The starting design is a helical minibinder of 67 residues, set against the sensor histidine kinase RcsC from Nitrosocosmicus, or possibly one domain of it.

Target sequence: MKLLAIDDNIDITRLVAEYCKREKIDCKEINDGEKGLFEIQKRHYDLILLDVAMPFYTGFDILRQLKKQGVRHKRIVILTGYNLKIEGIADYMDVGVREILKKPIGFDRFDMVVKSYLTNEKRPIHQEHK

Starting binder: LQELIEELDALASDPQASPEEVSAVFRRIMRRVARLGDLEAKWRALSATFQILTNYSVLQNEYRRAQ

Predicted starting complex, target first:
Amino acid sequence: MKLLAIDDNIDITRLVAEYCKREKIDCKEINDGEKGLFEIQKRHYDLILLDVAMPFYTGFDILRQLKKQGVRHKRIVILTGYNLKIEGIADYMDVGVREILKKPIGFDRFDMVVKSYLTNEKRPIHQEHK
Amino acid sequence: LQELIEELDALASDPQASPEEVSAVFRRIMRRVARLGDLEAKWRALSATFQILTNYSVLQNEYRRAQ
Repeated sequence: MKLLAIDDNIDITRLVAEYCKREKIDCKEINDGEKGLFEIQKRHYDLILLDVAMPFYTGFDILRQLKKQGVRHKRIVILTGYNLKIEGIADYMDVGVREILKKPIGFDRFDMVVKSYLTNEKRPIHQEHK
Repeated sequence: LQELIEELDALASDPQASPEEVSAVFRRIMRRVARLGDLEAKWRALSATFQILTNYSVLQNEYRRAQ
């Protein structure tokens, strides 16, 4: 399983990479929007964590370019520090945007989300009794 | 470390606090976090720290980064 983390904040991508190492997930860290776009085009990833608030080349710039190029069927989870309106991602659902996670995200929530997309687990996450 | 995070929160809420004071406490927090060995502890500390900074300086940071 391969995960791509695109976020200009090195502390965030290092946390994600440390998580991936613990979970035995291959992880690529990219801290620049243009390099992130190139990496998405170059290789297949089972999950892409994409920050939208990057300087110069934002996560939305990446999504616009992918849509323009006809890219479809990725698995993209957006990480955002503030309220992203649902209208802001509707145009990119065909590219593969699946979910928005608001920063700061708790460890347990992050772990659950990543595992749900990487394992394609069919069991309900809320199966049960808490 | 928790005392530093609480200090940052107090400064971020104080209209009299300077950006330099906020930055100094933030850097102290980051140095302590870098020495933590436990991933969940690092995660918790960074999440709290960035939430405080988001609340405090997002508009100013967005202004500077956008301009």

The binder rests mainly on its third helix. Its Trp43 lies against the target's Leu15, Phe107 and Phe110 and hydrogen-bonds to the backbone of Ile105, as does its Ser47. Binder Leu39, Glu40, Leu46 and Gln51 add packing, Lys42 forms a salt bridge with target Glu18, and Met30 reaches from the second helix to target Asp11.

All structures and effects on binding here are computed, from a model's assessment of the interface, and none is measured. Edits always name binder residues, and each variant is made from and compared with the running best, initially the starting design.

## Position 65

What does Arg65Asp do? It is predicted to be harmless, with no gain either. This position, near the end of the third helix, makes no steady target contact with either charge. Binder Ser47 loses its hydrogen bond to target Ile105 at no apparent cost. The starting design stays.

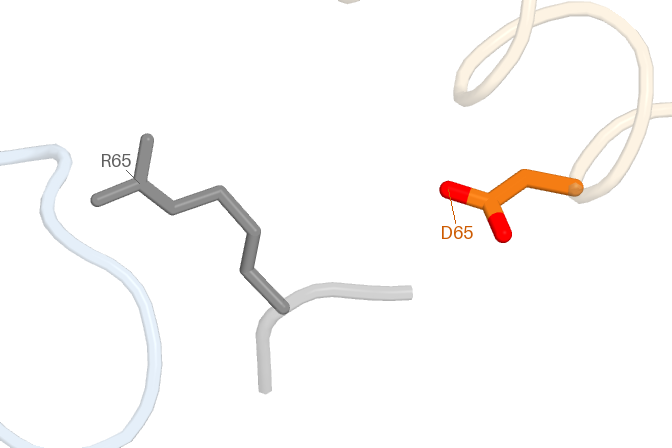
Arg65Asp, with the old binder laid onto the new pose and no target residue close enough to draw; close-ups show old side chains in gray, new ones in orange and target residues in blue. These views use one predicted model apiece and draw its polar contacts as dashes; the description keeps to bonds found in a majority of the models.

## Positions 40 and 46

How does Glu40Arg+Leu46Val fare? Predicted affinity increases. Glu40 holds a negative charge near the target's Asp108, whereas Arg40 forms a salt bridge with it and still packs against Phe107. Val46 keeps the contact with target Leu15, while Ser47 loses its hydrogen bond. Relief of charge repulsion is a plausible cause, though neither edit is tested alone. This becomes the running best.

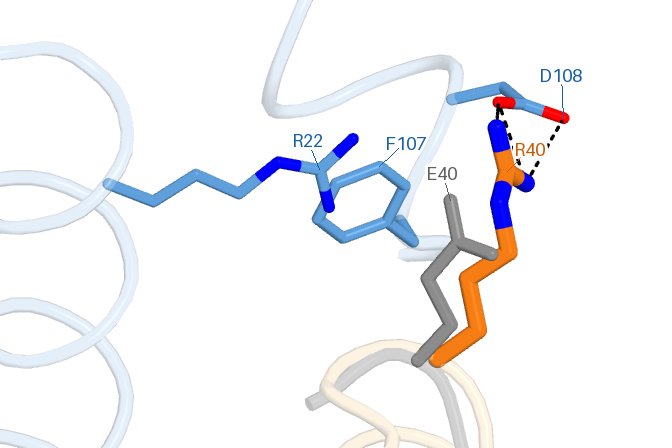
Glu40Arg with target Arg22, Phe107 and Asp108.

## Positions 46 and 50

What comes of Val46Leu+Phe50Tyr? The variant is a poorer predicted binder. In the running best, Val46 touches target Leu15 and Phe50 lies against Asn9, Asp11 and Ile12. Both edits enlarge side chains a helical turn apart, so crowding is conceivable, but the model finds no reliable placement to check this against. The pair is dropped.

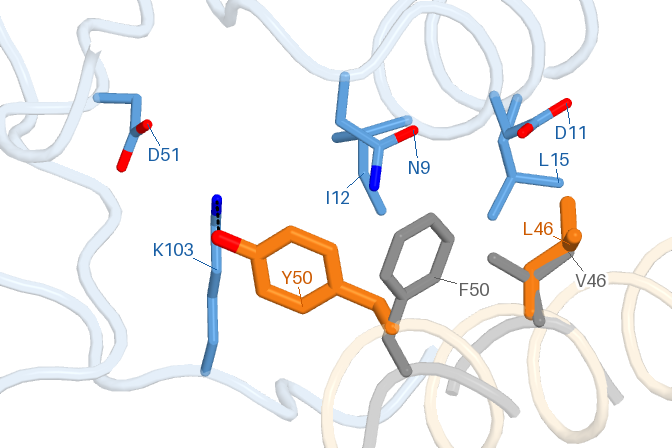
Val46Leu+Phe50Tyr with target residues including Asn9, Asp11, Ile12 and Leu15.

## Positions 47 and 50

Does Ser47Ala+Phe50Val make a difference? Predicted affinity holds about level. Ala47, like the serine, only grazes target Pro104 and Ile105, suggesting that the hydroxyl is dispensable. Val50 gives up the ring's packing and just brushes Asn9 and Ile12, and the contacts do not explain why this costs so little. Neither edit is kept.

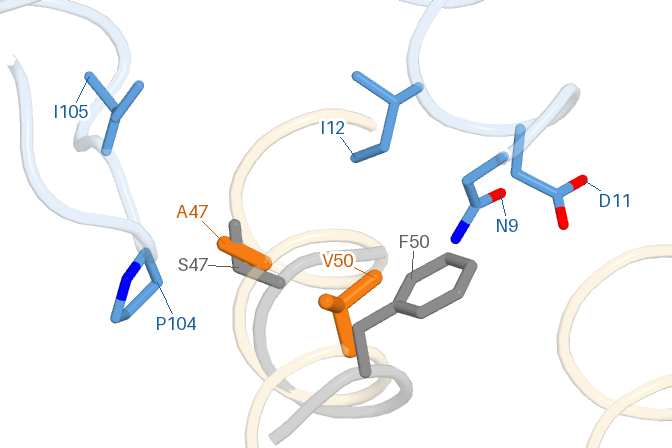
Ser47Ala+Phe50Val with target Asn9, Asp11, Ile12, Pro104 and Ile105.

## Positions 39 and 40

What follows from Leu39Ile+Arg40Tyr? The pair is predicted to be harmful. Beforehand, Leu39 sits against target Glu18, Tyr19 and Phe107, and Arg40 touches Phe107 and pairs with Asp108. Tyrosine replaces a flexible, charged chain with a rigid, neutral ring, while isoleucine branches closer to the backbone. The variant's docking is uncertain, and this comparison cannot separate the edits. Both are set aside.

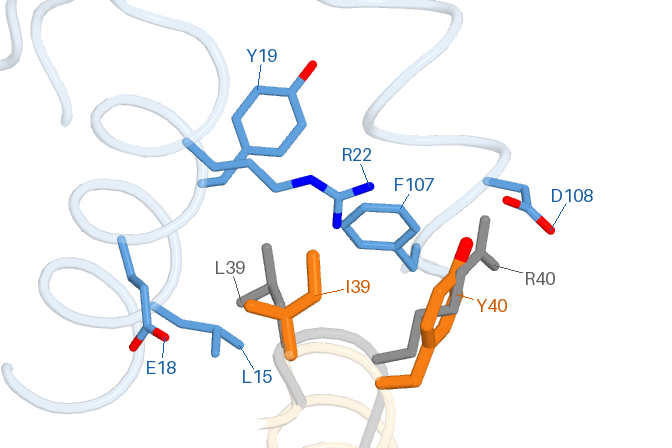
Leu39Ile+Arg40Tyr laid onto the earlier design's pose, with target residues including Glu18, Tyr19, Phe107 and Asp108.

## Positions 18 and 26

What is the effect of Ser18Pro+Phe26Arg? It gives a better predicted binder. On the second helix, Phe26 hardly reaches the target's Asp11, but Arg26 forms a salt bridge with it. Binder Phe50 also shifts from target Asn9 toward Lys103 and Pro104. Position 18, in a loop, has no steady contact before or after. The new charge pair is the likelier explanation, although proline could help by stiffening the loop. Both edits carry forward.

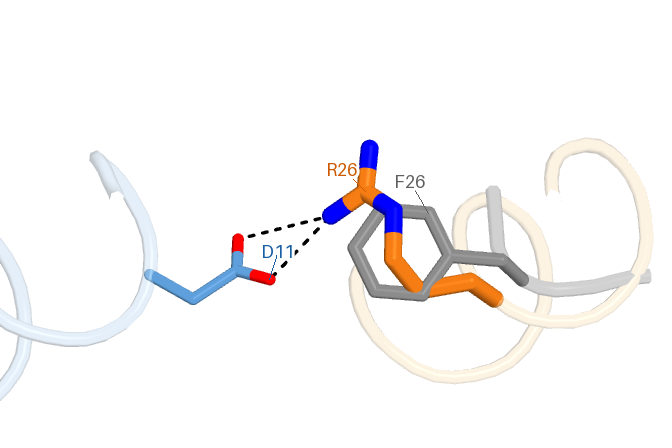
Phe26Arg with target Asp11.

## Positions 40 and 47

How does Arg40Tyr+Ser47Leu turn out? Predicted affinity decreases sharply, and no dependable pose emerges. Tyrosine again removes the charge that pairs with target Asp108. Leucine adds bulk where the small Ser47 skims the target loop at Pro104 and Ile105, possibly leaving too little room. Arg40Tyr has now appeared in two losing variants, though never alone. The running best stands.

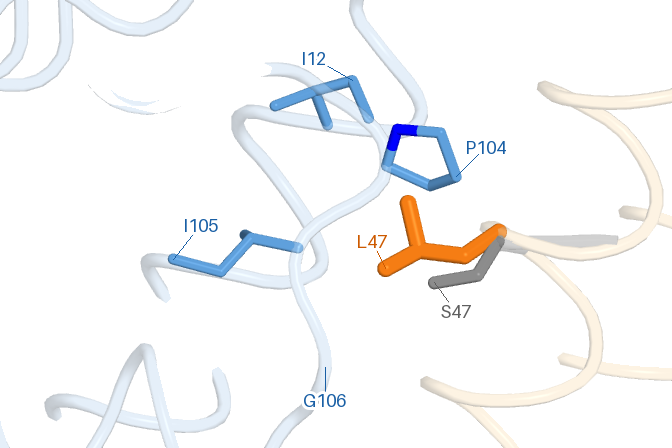
Ser47Leu laid onto the earlier design's pose, with target Ile12, Pro104, Ile105 and Gly106.

## Position 40

And Arg40Ile by itself? This edit is predicted to be harmless. Isoleucine keeps the packing against target Phe107 and loses the salt bridge to Asp108, so that bridge appears optional. The earlier gain may owe more to removing glutamate, or to Val46, and lost charge alone is unlikely to explain the tyrosine variants. With nothing gained, Arg40 stays.

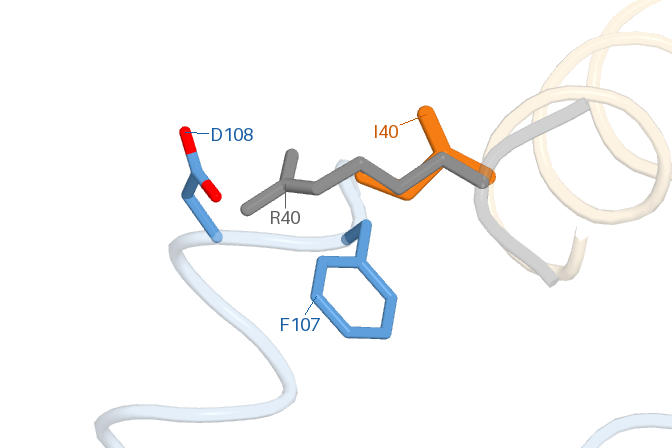
Arg40Ile with target Phe107 and Asp108.

## Positions 50 and 55

Where does Phe50Tyr+Asn55Arg lead? It is predicted to be helpful. Tyr50 retains the ring's contacts with target Lys103 and Pro104 and also packs against Ile12, while position 55 has no steady contact in either form. Fuller packing may account for the gain, though the tyrosine is not isolated. Its earlier loss came with Leu46 and before Arg26, so context probably matters. Both edits join the running best.

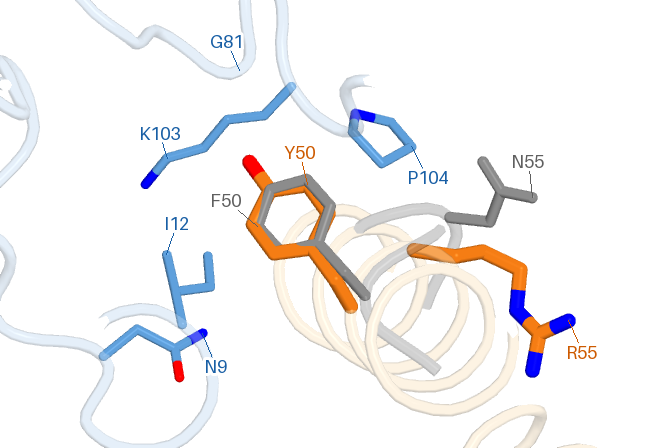
Phe50Tyr+Asn55Arg with target Asn9, Ile12, Gly81, Lys103 and Pro104.

## Positions 42 and 46

What happens with Lys42Arg+Val46Phe? The result is a much poorer predicted binder. Arg42 preserves the salt bridge to target Glu18 but loses lysine's packing against it. Phe46 touches Asp11 and Leu15, as valine does, and reaches Ile12 too. Extra contact need not mean a better fit: the ring may crowd the target's helix, or the loss may come from position 42. The variant is discarded.

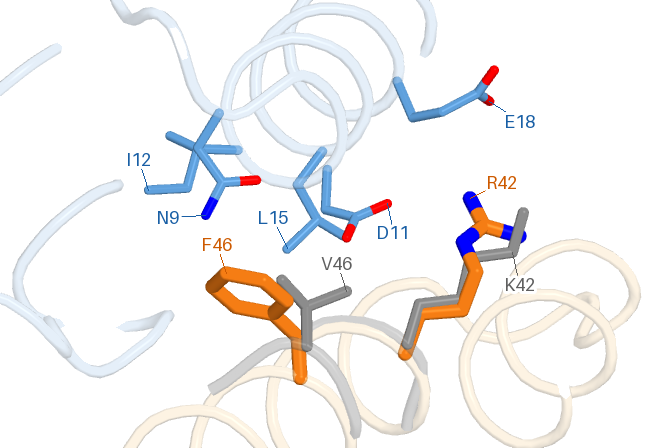
Lys42Arg+Val46Phe with target Asn9, Asp11, Ile12, Leu15 and Glu18.

## Positions 30, 40 and 50

What does Met30Phe+Arg40Ser+Tyr50Pro bring? Predicted affinity decreases steeply, and the model cannot place the binder with confidence. The edits alter Met30's contact with target Asp11, shorten the side chain beside Phe107 and Asp108, and remove the ring against Ile12, Lys103 and Pro104. Proline cannot donate a backbone hydrogen bond and may kink the third helix, making it a suspect without clearing the others. None is retained.

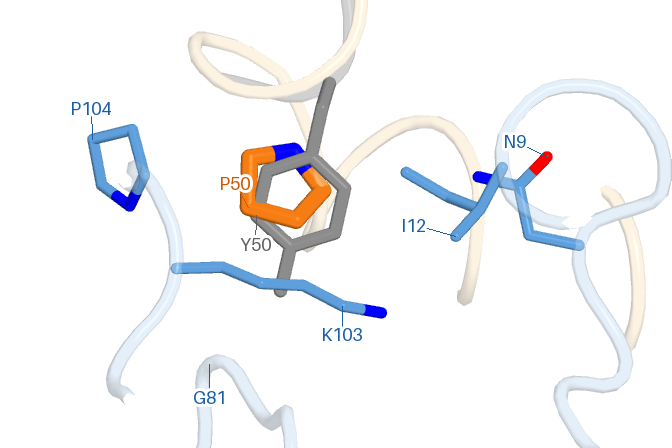
Tyr50Pro with target Asn9, Ile12, Gly81, Lys103 and Pro104.

## Positions 38, 39 and 50

How does Asp38Glu+Leu39Pro+Tyr50Arg compare? It is predicted to be very harmful. Pro39 keeps target Arg22 and Phe107 but loses Glu18 and Tyr19. Arg50 loses Pro104 and brings a positive charge close to Lys103. Loop position 38 has no steady contact either way. Binder Trp43 also loses its hydrogen bond to Ile105 and contact with Gly106, and Lys42 its packing on Glu18, suggesting that the whole helix sits less well. The running best is unchanged.

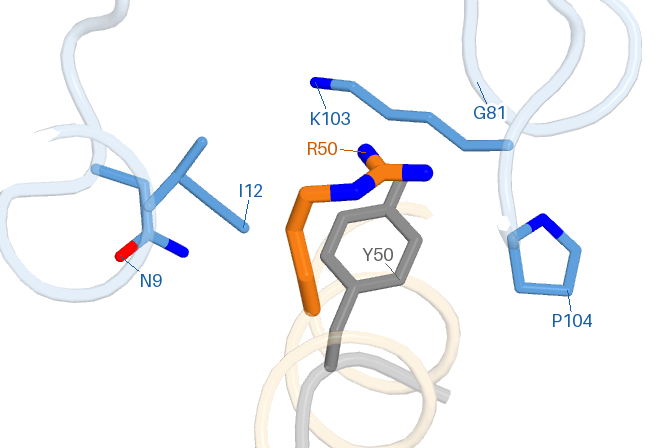
Tyr50Arg with target Asn9, Ile12, Gly81, Lys103 and Pro104.

## Positions 38, 42 and 58

What about Asp38Ser+Lys42Phe+Val58Leu? This is a far poorer predicted binder, with no trustworthy pose. Before the edits, Asp38 makes no steady contact and Val58 only brushes target Tyr82, while Lys42 packs and pairs with Glu18. Phenylalanine cannot supply that salt bridge, so it is the most obvious suspect, though unproven. All three are dropped.

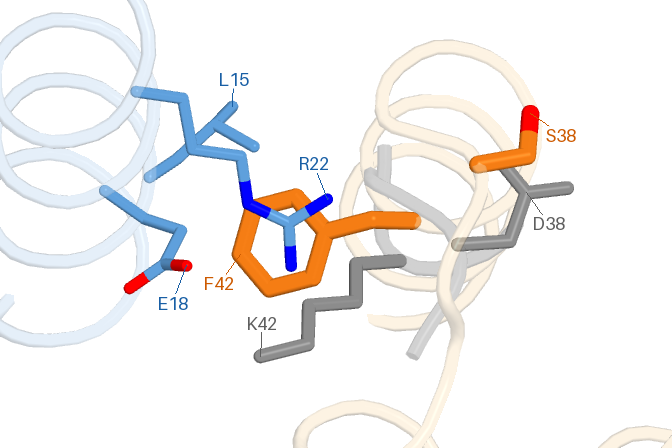
Asp38Ser+Lys42Phe with target Leu15, Glu18 and Arg22.

## Position 39

What does Leu39Ile do alone? Predicted affinity increases. At the start of the third helix, isoleucine keeps the contacts with target Glu18, Arg22 and Phe107 and gives up Tyr19. Its shape may fit better, but the contacts do not show why. The result points toward Arg40Tyr as the trouble in their earlier pairing, although the surrounding design has since changed. Ile39 is kept.

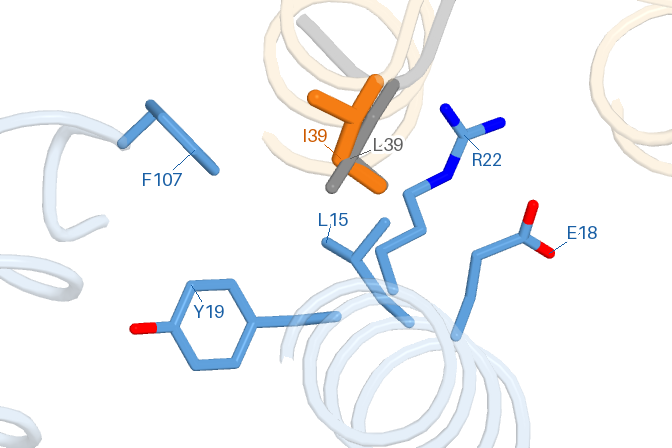
Leu39Ile with target Leu15, Glu18, Tyr19, Arg22 and Phe107.

## Positions 23, 51 and 57

How does Ser23Asp+Gln51Leu+Ser57Ala perform? The combination is predicted to be helpful. Only position 51 steadily touches the target, at Pro104 both before and after, and leucine plausibly suits that nonpolar ring better than glutamine does. Asp23 and Ala57 could act indirectly, since alanine, for example, favors helices. The credit cannot be divided, and all three enter the running best.

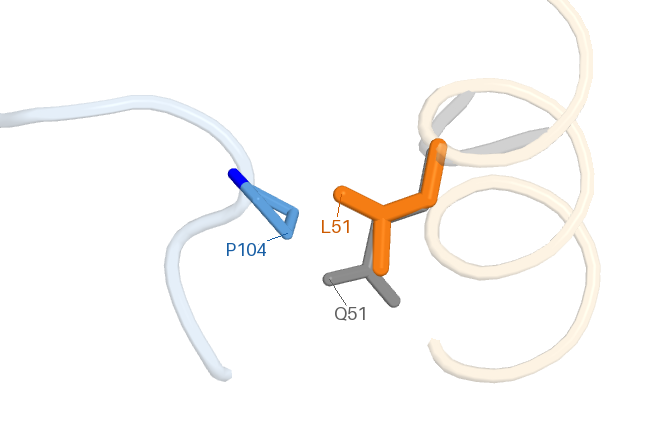
Gln51Leu with target Pro104.

## Positions 39 and 42

What results from Ile39Val+Lys42Ile? Predicted affinity decreases. The shorter Val39 still meets target Arg22 and Phe107 but no longer Glu18. Ile42 removes lysine's positive charge from near Arg22, but forfeits the Glu18 salt bridge and only grazes its target neighbors. Binder Trp43 gains Tyr19, while Tyr50 loses Ile12. Letting go of Glu18 at both edited positions is a reasonable explanation. Neither edit is adopted.

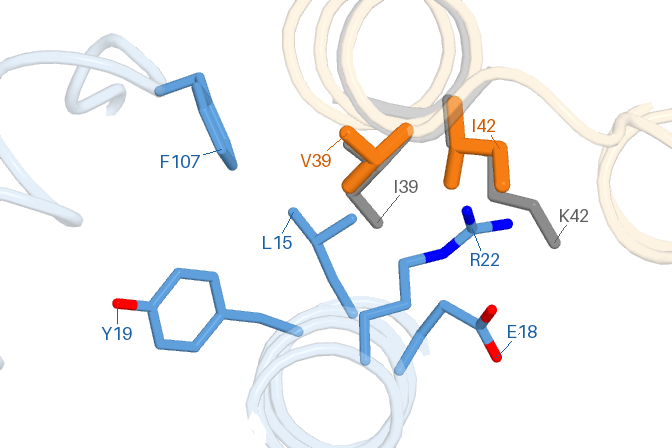
Ile39Val+Lys42Ile with target Leu15, Glu18, Tyr19, Arg22 and Phe107.

## Positions 43 and 47

What is the outcome of Trp43Met+Ser47Val? The pair is predicted to be severely harmful, leaving the binder's placement unresolved. Trp43 spans target Leu15, Gly106, Phe107 and Phe110 and hydrogen-bonds to the Ile105 backbone. Methionine offers neither the broad ring nor its hydrogen-bond donor. Valine may also crowd Pro104 and Ile105, so the blame could be shared. The running best remains.

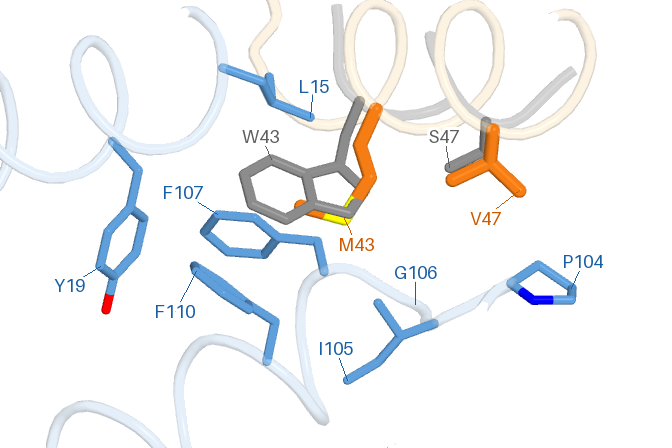
Trp43Met+Ser47Val with target residues including Leu15, Pro104, Ile105, Phe107 and Phe110.

## What the predictions favor

The best design overall carries Ser18Pro+Ser23Asp+Phe26Arg+Leu39Ile+Glu40Arg+Leu46Val+Phe50Tyr+Gln51Leu+Asn55Arg+Ser57Ala. It is a far better predicted binder than the start, with a confidently modelled interface.

Final binder: LQELIEELDALASDPQAPPEEVDAVRRRIMRRVARLGDIRAKWRAVSATYLILTRYAVLQNEYRRAQ

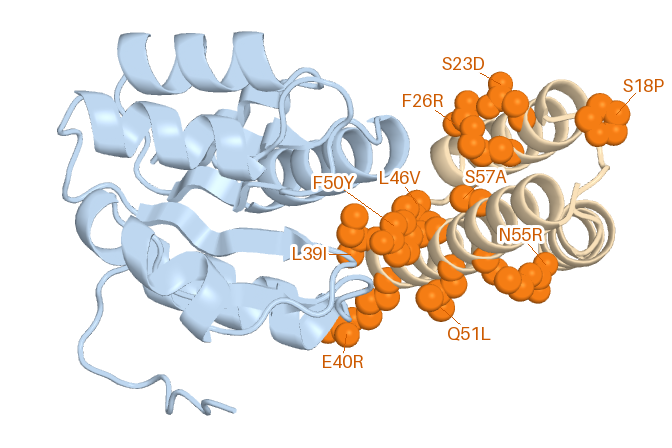
The final complex, with the target pale blue, the binder pale orange and side chains that differ from the start as orange spheres.

The predictions favor an unbroken helix centered on binder Trp43, covering the target's Leu15, Phe107 and Phe110 and bonding to the Ile105 backbone. Around it they favor isoleucine at 39, compact valine at 46 and serine or alanine at 47. Binder Tyr50 and Leu51 cover the target loop at Pro104, Met30 rests on target Asp11, and the Gly37 backbone hydrogen-bonds to target Arg22.

At the acidic edges, the favored pairings are binder Arg26 with target Asp11 and binder Lys42 with target Glu18. Binder position 40 takes arginine or isoleucine about equally well against target Phe107, so pairing with Asp108 seems optional.

The things to avoid are inferred mostly from combined edits: like charges beside target Asp108 or Lys103, proline at binder 39 or 50, tyrosine at 40, extra bulk at 46 or 47, and replacing Lys42 or Trp43.